A binder for this site on an SRPBCC family protein from unclassified Alteribacillus has to cover a largely hydrophobic surface while accommodating a cluster of positive charges at its edge. Aromatic and aliphatic side chains come from a helix, strands and loops, and the same helix carries lysine and arginine. All structures and binding changes here are computed predictions, with nothing measured in the lab.

Target sequence: MFKSNFTAQTIVAAPLEEVWEFFQNPKALESLTTFPQVLVISPSKTEEGALITLEIQSGFFSLEWTSRITEVKELSRFVDEGLNIPFPFISWKHEHSFQDFGDFTGIADSVTFSSYLPAFLIKLGLKRMFRDRGIAVKKHFSIK

Starting minibinder, 68 residues: MKSILEIVIEEVEKFLEKLKKEGGGPESVEEVKRFLRKLEKNPDYDIEDAVIIILLMLAKVEKAAKEQ

In silico complex, binder last:
């Protein structure tokens, strides 16, 4: 068992209320996750106790990921924790934090995980995933 | 003197042997081995992309072992 944490930060040109509302729809995760592709298969709101079930697509193969929302602080942060998560993860806790900078919003992601694999392997994958997520969320809020 | 790619390959191979002994399907195990050999022959491959592909492949091997 290997334990570690990973953090990422993104700044978007949109007010806090707008960014917060976007993240309250779990379907937003589909648009923010471009590799691997994910589908949200349990429609629910981001509220304490809610279950979020994802299908992770890999060619003809898919994986299921189920998390529970364990904390919501309106316009500030929410936490999801893994209930049924695929190898190589043993545990997953993901804090989503939102900071008000007026015309901009700061998004901070903090993941605490444990794994069957060494943490540096997991972090390389998380670095790629959160880089793509950062690009996608900035694009969503960009003004033409 | 080991590169990051060499370290990644070594760690994946160690774990792949463990999955094989625990009933990982031989086809999915061989798929991972083939990808690792591709990486050895192409050191310009983006390591972060490679790791995501490897993690998905290892999850496939592990899922197949559970379904036996």

Binder helix 3 supplies most of the interface, from E48 and D49 beside the target's K127, R128 and R131, through a hydrophobic middle, to E62 and K63 by the target's F87 and F61. Helix 1 adds I7, V8, E11 and F15. Mutations always refer to the binder, and each variant is built on and compared with the running best, initially the starting design.

A59F is a far poorer predicted binder. In helix 3, A59 rests against the target's L63, and the phenylalanine also reaches target P86, F87, P88 and F89. The extra contacts bring no benefit, perhaps because a ring this large disturbs the seating of the helix.

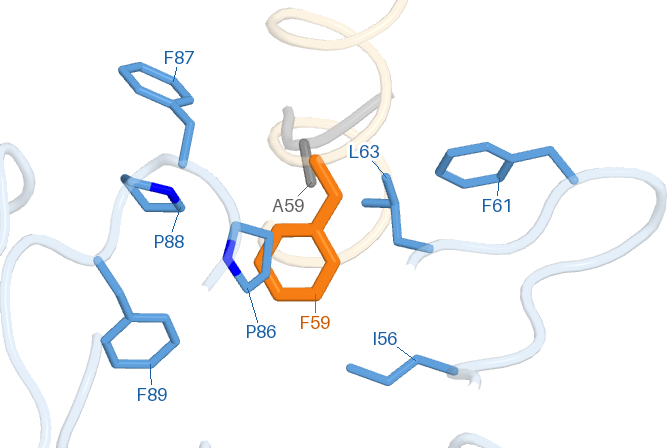
A59F among target L63, P86, F87, P88 and F89, with the old side chain in gray, the new one in orange and target residues in blue. Only one of the repeated predictions is pictured each time, with dashes for its possible hydrogen bonds; the discussion ignores those that don't recur across predictions.

With V51F, computed binding goes down sharply. The helix 3 valine lies against target L121 and L124, whereas the mutant cannot be placed reliably on the target. A likely reason is that an aromatic ring does not fit where the two helices meet.

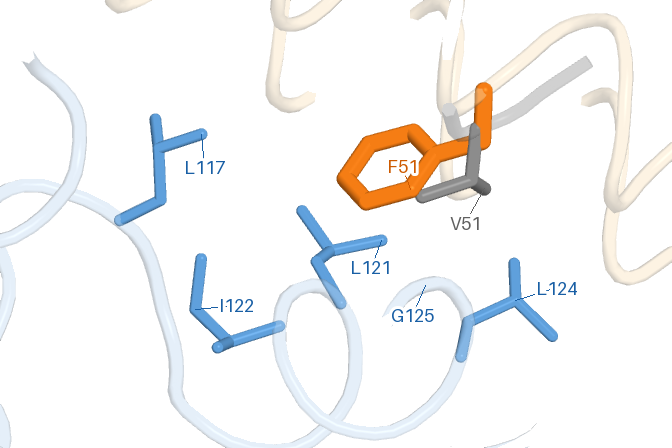
V51F beside target L121, L124 and G125.

E11A/A59G ranks worse. In helix 1, E11 loses its packing against target F120, and the alanine only grazes L121. G59 lacks the methyl that rested on target L63 and just brushes L63 and F87. Lost packing or glycine's low helix propensity could be responsible, but the two mutations cannot be judged separately.

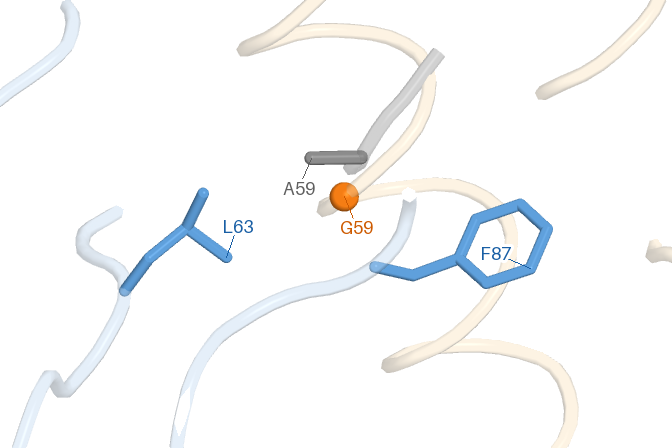
A59G with target L63 and F87.

E62Q leaves predicted binding essentially unchanged. Near the end of helix 3, both glutamate and glutamine lie against target F87. Removing the charge while keeping a polar side chain of similar shape seems to matter little.

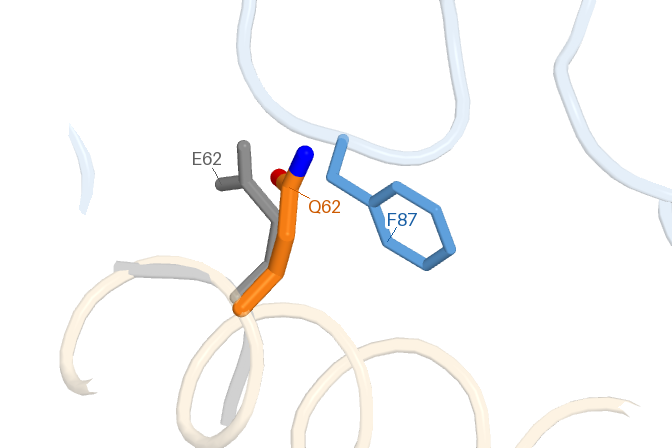
E62Q next to target F87.

Predicted binding is reduced by E48A. The glutamate, early in helix 3, lies along target K127 and forms salt bridges with K127 and R131, while alanine touches only R128. Charge and side-chain length are removed together, so this variant alone cannot say which matters.

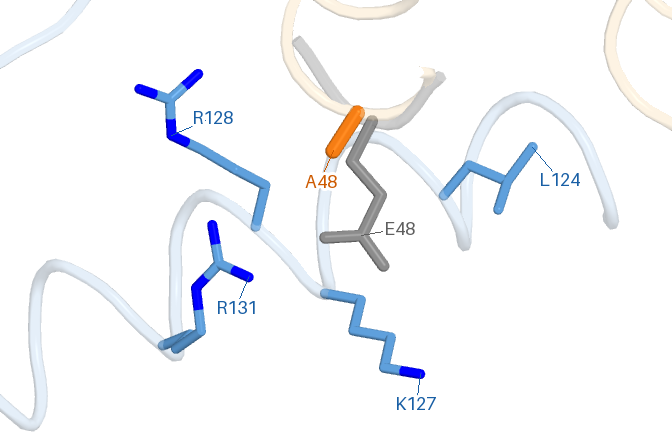
E48A facing target K127, R128 and R131.

L56Q is a poorer predicted binder. Leucine in the middle of helix 3 contacts the target's loop residue P36, and glutamine meets S58 instead. Exchanging a nonpolar contact on the proline ring for an amide that is costly to bury probably explains the loss.

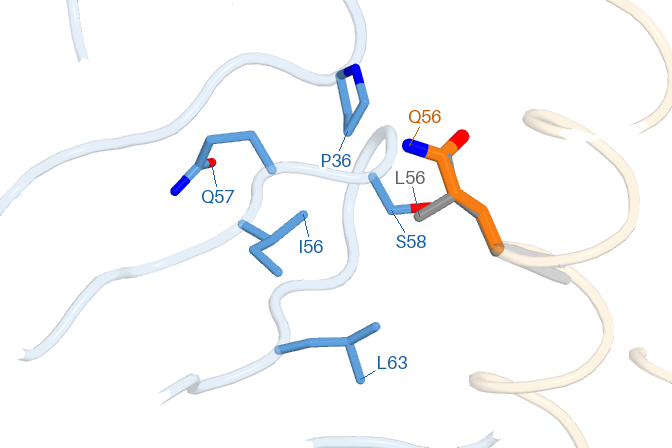
L56Q near target P36, I56 and S58.

V8W/I52S ranks far worse. Originally, V8 in helix 1 touches target L121, and I52 in helix 3 sits among target F35, G125 and R128. The double mutant has no dependable modelled position on the target. Crowding by tryptophan, a polar serine in a hydrophobic contact, or both could be the cause.

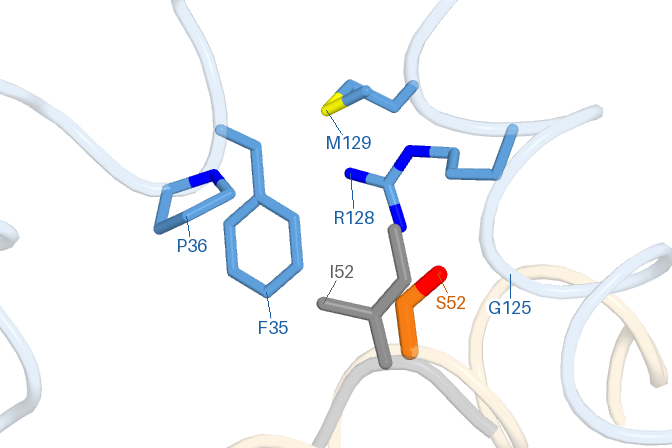
I52S among target F35, G125 and R128.

With E62V, computed binding goes up, and this variant becomes the running best. Valine keeps the contact with target F87, which binder A59 now also touches, while binder L55 loses target I122. Since glutamine makes no difference here, the gain plausibly comes from putting a compact nonpolar group against the aromatic ring, more than from removing the charge.

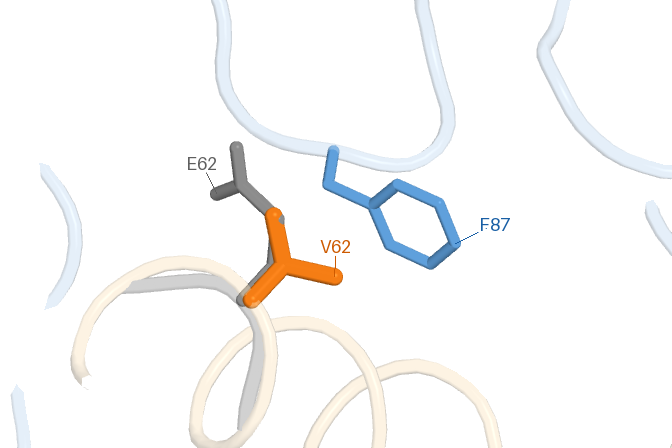
E62V next to target F87.

L58W, made on the E62V design, greatly reduces predicted binding. L58 in helix 3 also leans on target F87, and with tryptophan the arrangement of the complex becomes uncertain. The indole may simply be too large for the space beside this loop.

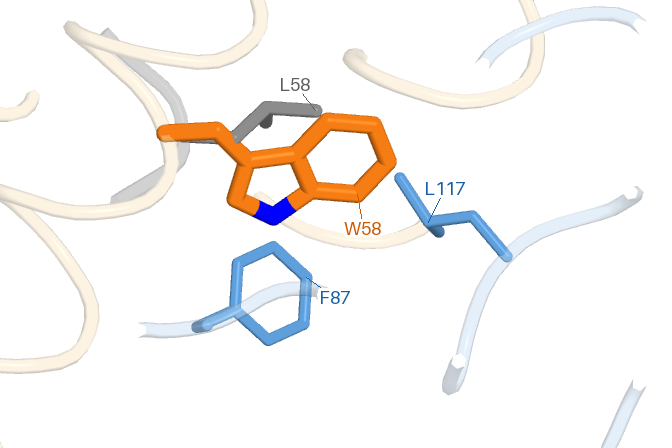
L58W with target F87 and L117.

V51A ranks about level with the running best and is not kept. Alanine retains target L124 but gives up L121, while binder L55 picks up L121, I47 reaches L124 and V8 reaches F120. Neighbors appear able to compensate for a smaller residue at 51, in contrast to the bulky phenylalanine.

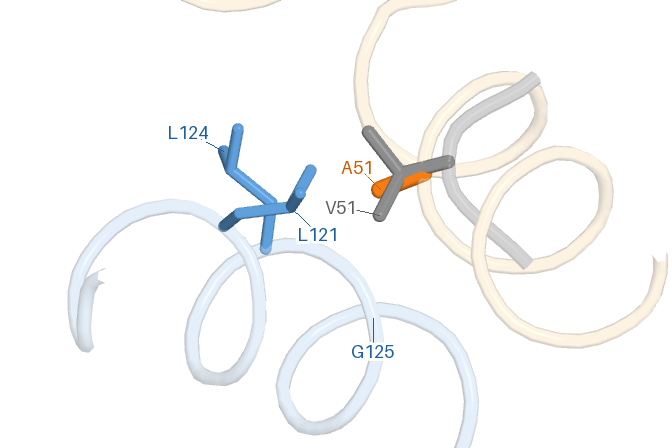
V51A beside target L121, L124 and G125.

I7M/I52V is a better predicted binder, and both mutations join E62V in the running best. Each keeps its target partners: F120 for M7 in helix 1, and F35, G125 and R128 for V52. Binder D46, in a loop, and D49 both gain salt bridges to target R131. A subtle shift may bring these acids closer to the arginine, though neither mutation can be credited alone.

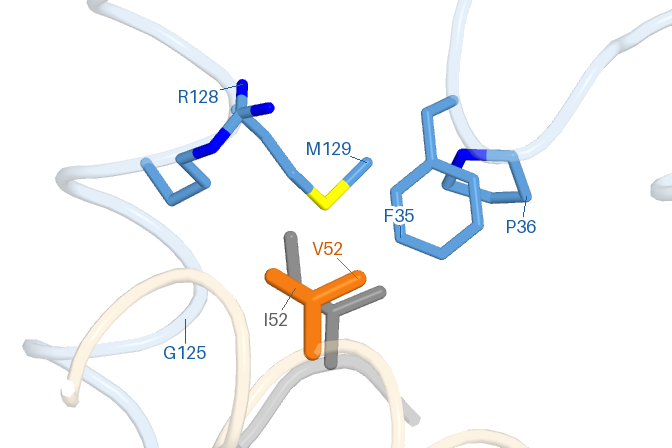
I52V among target F35, G125 and R128.

Computed binding holds steady with L56M, so leucine stays. Methionine preserves the contact with target P36 and extends to target I56, F61 and L63. Taken with L56Q, this suggests that nonpolar character matters here and extra reach adds little.

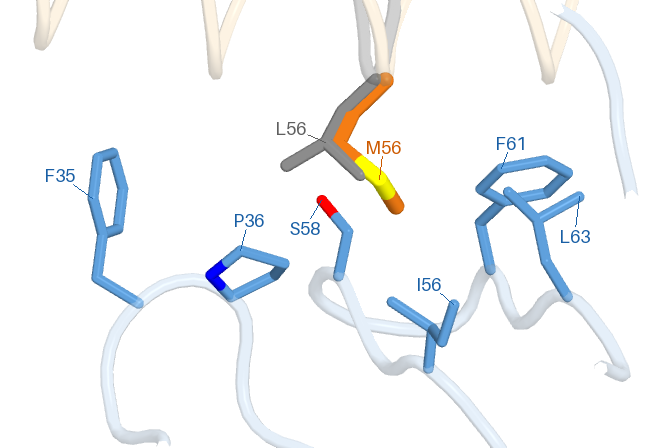
L56M with target P36, I56, F61 and L63.

E48K ranks about the same and is not carried forward. Lysine lies along target L124, K127 and R128, but the salt bridges from position 48 vanish, as do those from binder D46 and D49 to target R131. The loss with E48A may therefore reflect a missing long side chain against K127 more than a missing charge, although the two variants have different backgrounds.

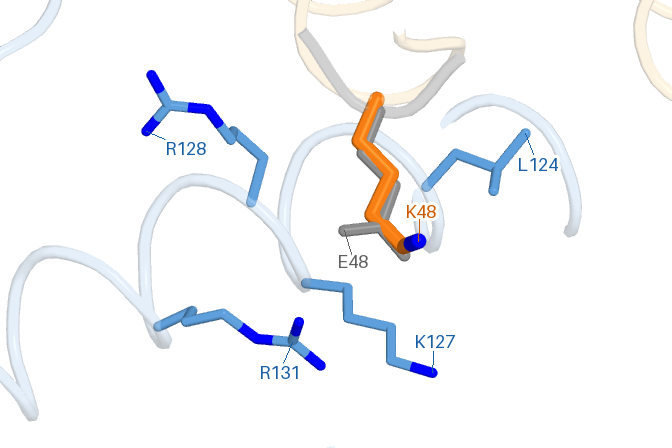
E48K facing target L124, K127, R128 and R131.

Predicted binding is unchanged by M7R, and methionine remains. Both side chains rest on target F120, so the aliphatic part of arginine can presumably stand in for methionine against the ring.

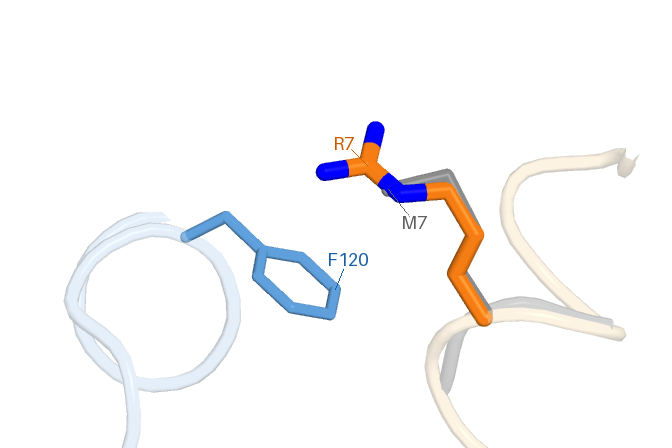
M7R next to target F120.

E40R makes no appreciable difference to computed binding and is dropped. Neither residue at this helix 2 position keeps a consistent contact with the target, which probably explains why reversing the charge is tolerated.

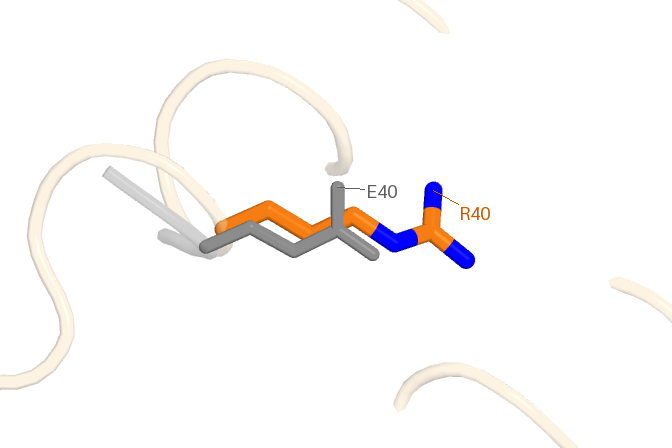
E40R, with no target residue close enough to be drawn.

L36M/V51A ranks on a par with the running best, which stands. Position 36 in helix 2 has no persistent target contact before or after. A51 again lets go of target L121, binder I47 and L55 again gain contacts along the target helix, and the bridge from binder D46 to target R131 is lost without evident cost.

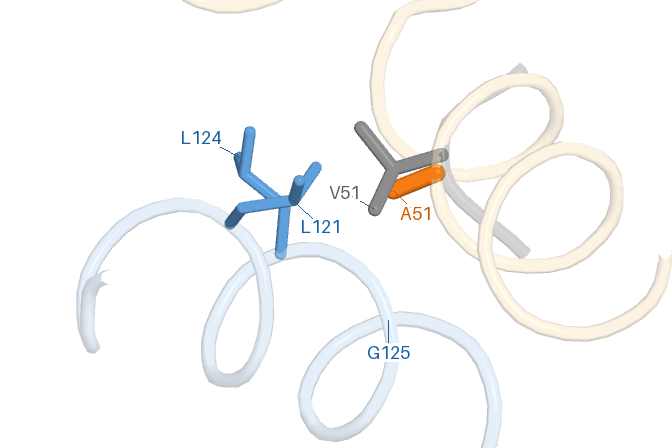
V51A with target L121, L124 and G125.

F15G/V52M is about as good a predicted binder as the running best and is not adopted. Glycine in helix 1 gives up the contacts of F15 with target F87 and L117, while binder L19 gains one with F87. M52 keeps the valine's partners and adds target M129. A loss and a gain may cancel, or both mutations may be nearly neutral.

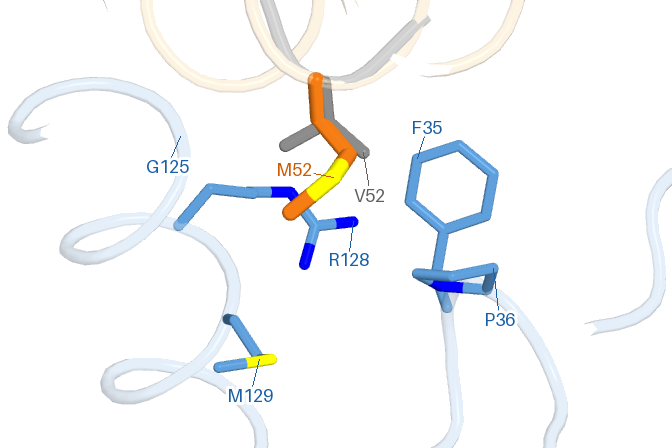
V52M among target F35, G125, R128 and M129.

V52A leaves computed binding about where it is, and valine is retained. Alanine still touches target F35 and R128 but no longer G125. Binder I47 and L55 gain contacts with target L124 and I122, respectively, and binder A59 loses target L63. Size at 52 seems flexible, so shrinkage alone is unlikely to explain the V8W/I52S result.

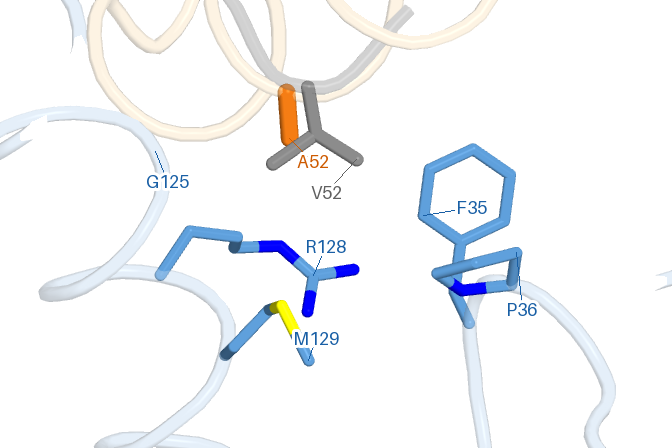
V52A among target F35, G125 and R128.

The best design overall is I7M/I52V/E62V, which ranks better than the start and has a confidently predicted interface.

Final sequence: MKSILEMVIEEVEKFLEKLKKEGGGPESVEEVKRFLRKLEKNPDYDIEDAVVIILLMLAKVVKAAKEQ

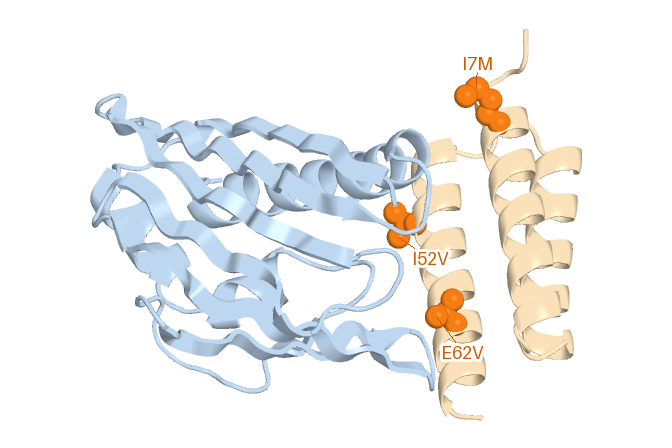
The final complex, with the target in pale blue, the binder in pale orange and the side chains changed by I7M/I52V/E62V as orange spheres.

The predictions favor a binder whose helix 3 presents small to medium nonpolar side chains: valine or alanine at 51 against the target helix, leucine or methionine at 56 on target P36, and leucine at 58, alanine at 59 and valine at 62 around target F87. Position 52, by target F35, accepts valine or alanine. Helix 1 covers target F120 and L121, with methionine or arginine serving equally at 7. At the basic edge, binder D46, E48 and D49 form salt bridges, but several of these are dispensable, and 48 appears to need length more than negative charge.

The clearest things to avoid are large aromatics at 51, 58 and 59, followed by glutamine at 56 and alanine at 48. V8W/I52S and E11A/A59G are disfavored as pairs. Across this site, a close nonpolar fit appears to serve predicted binding better than added bulk or extra contacts.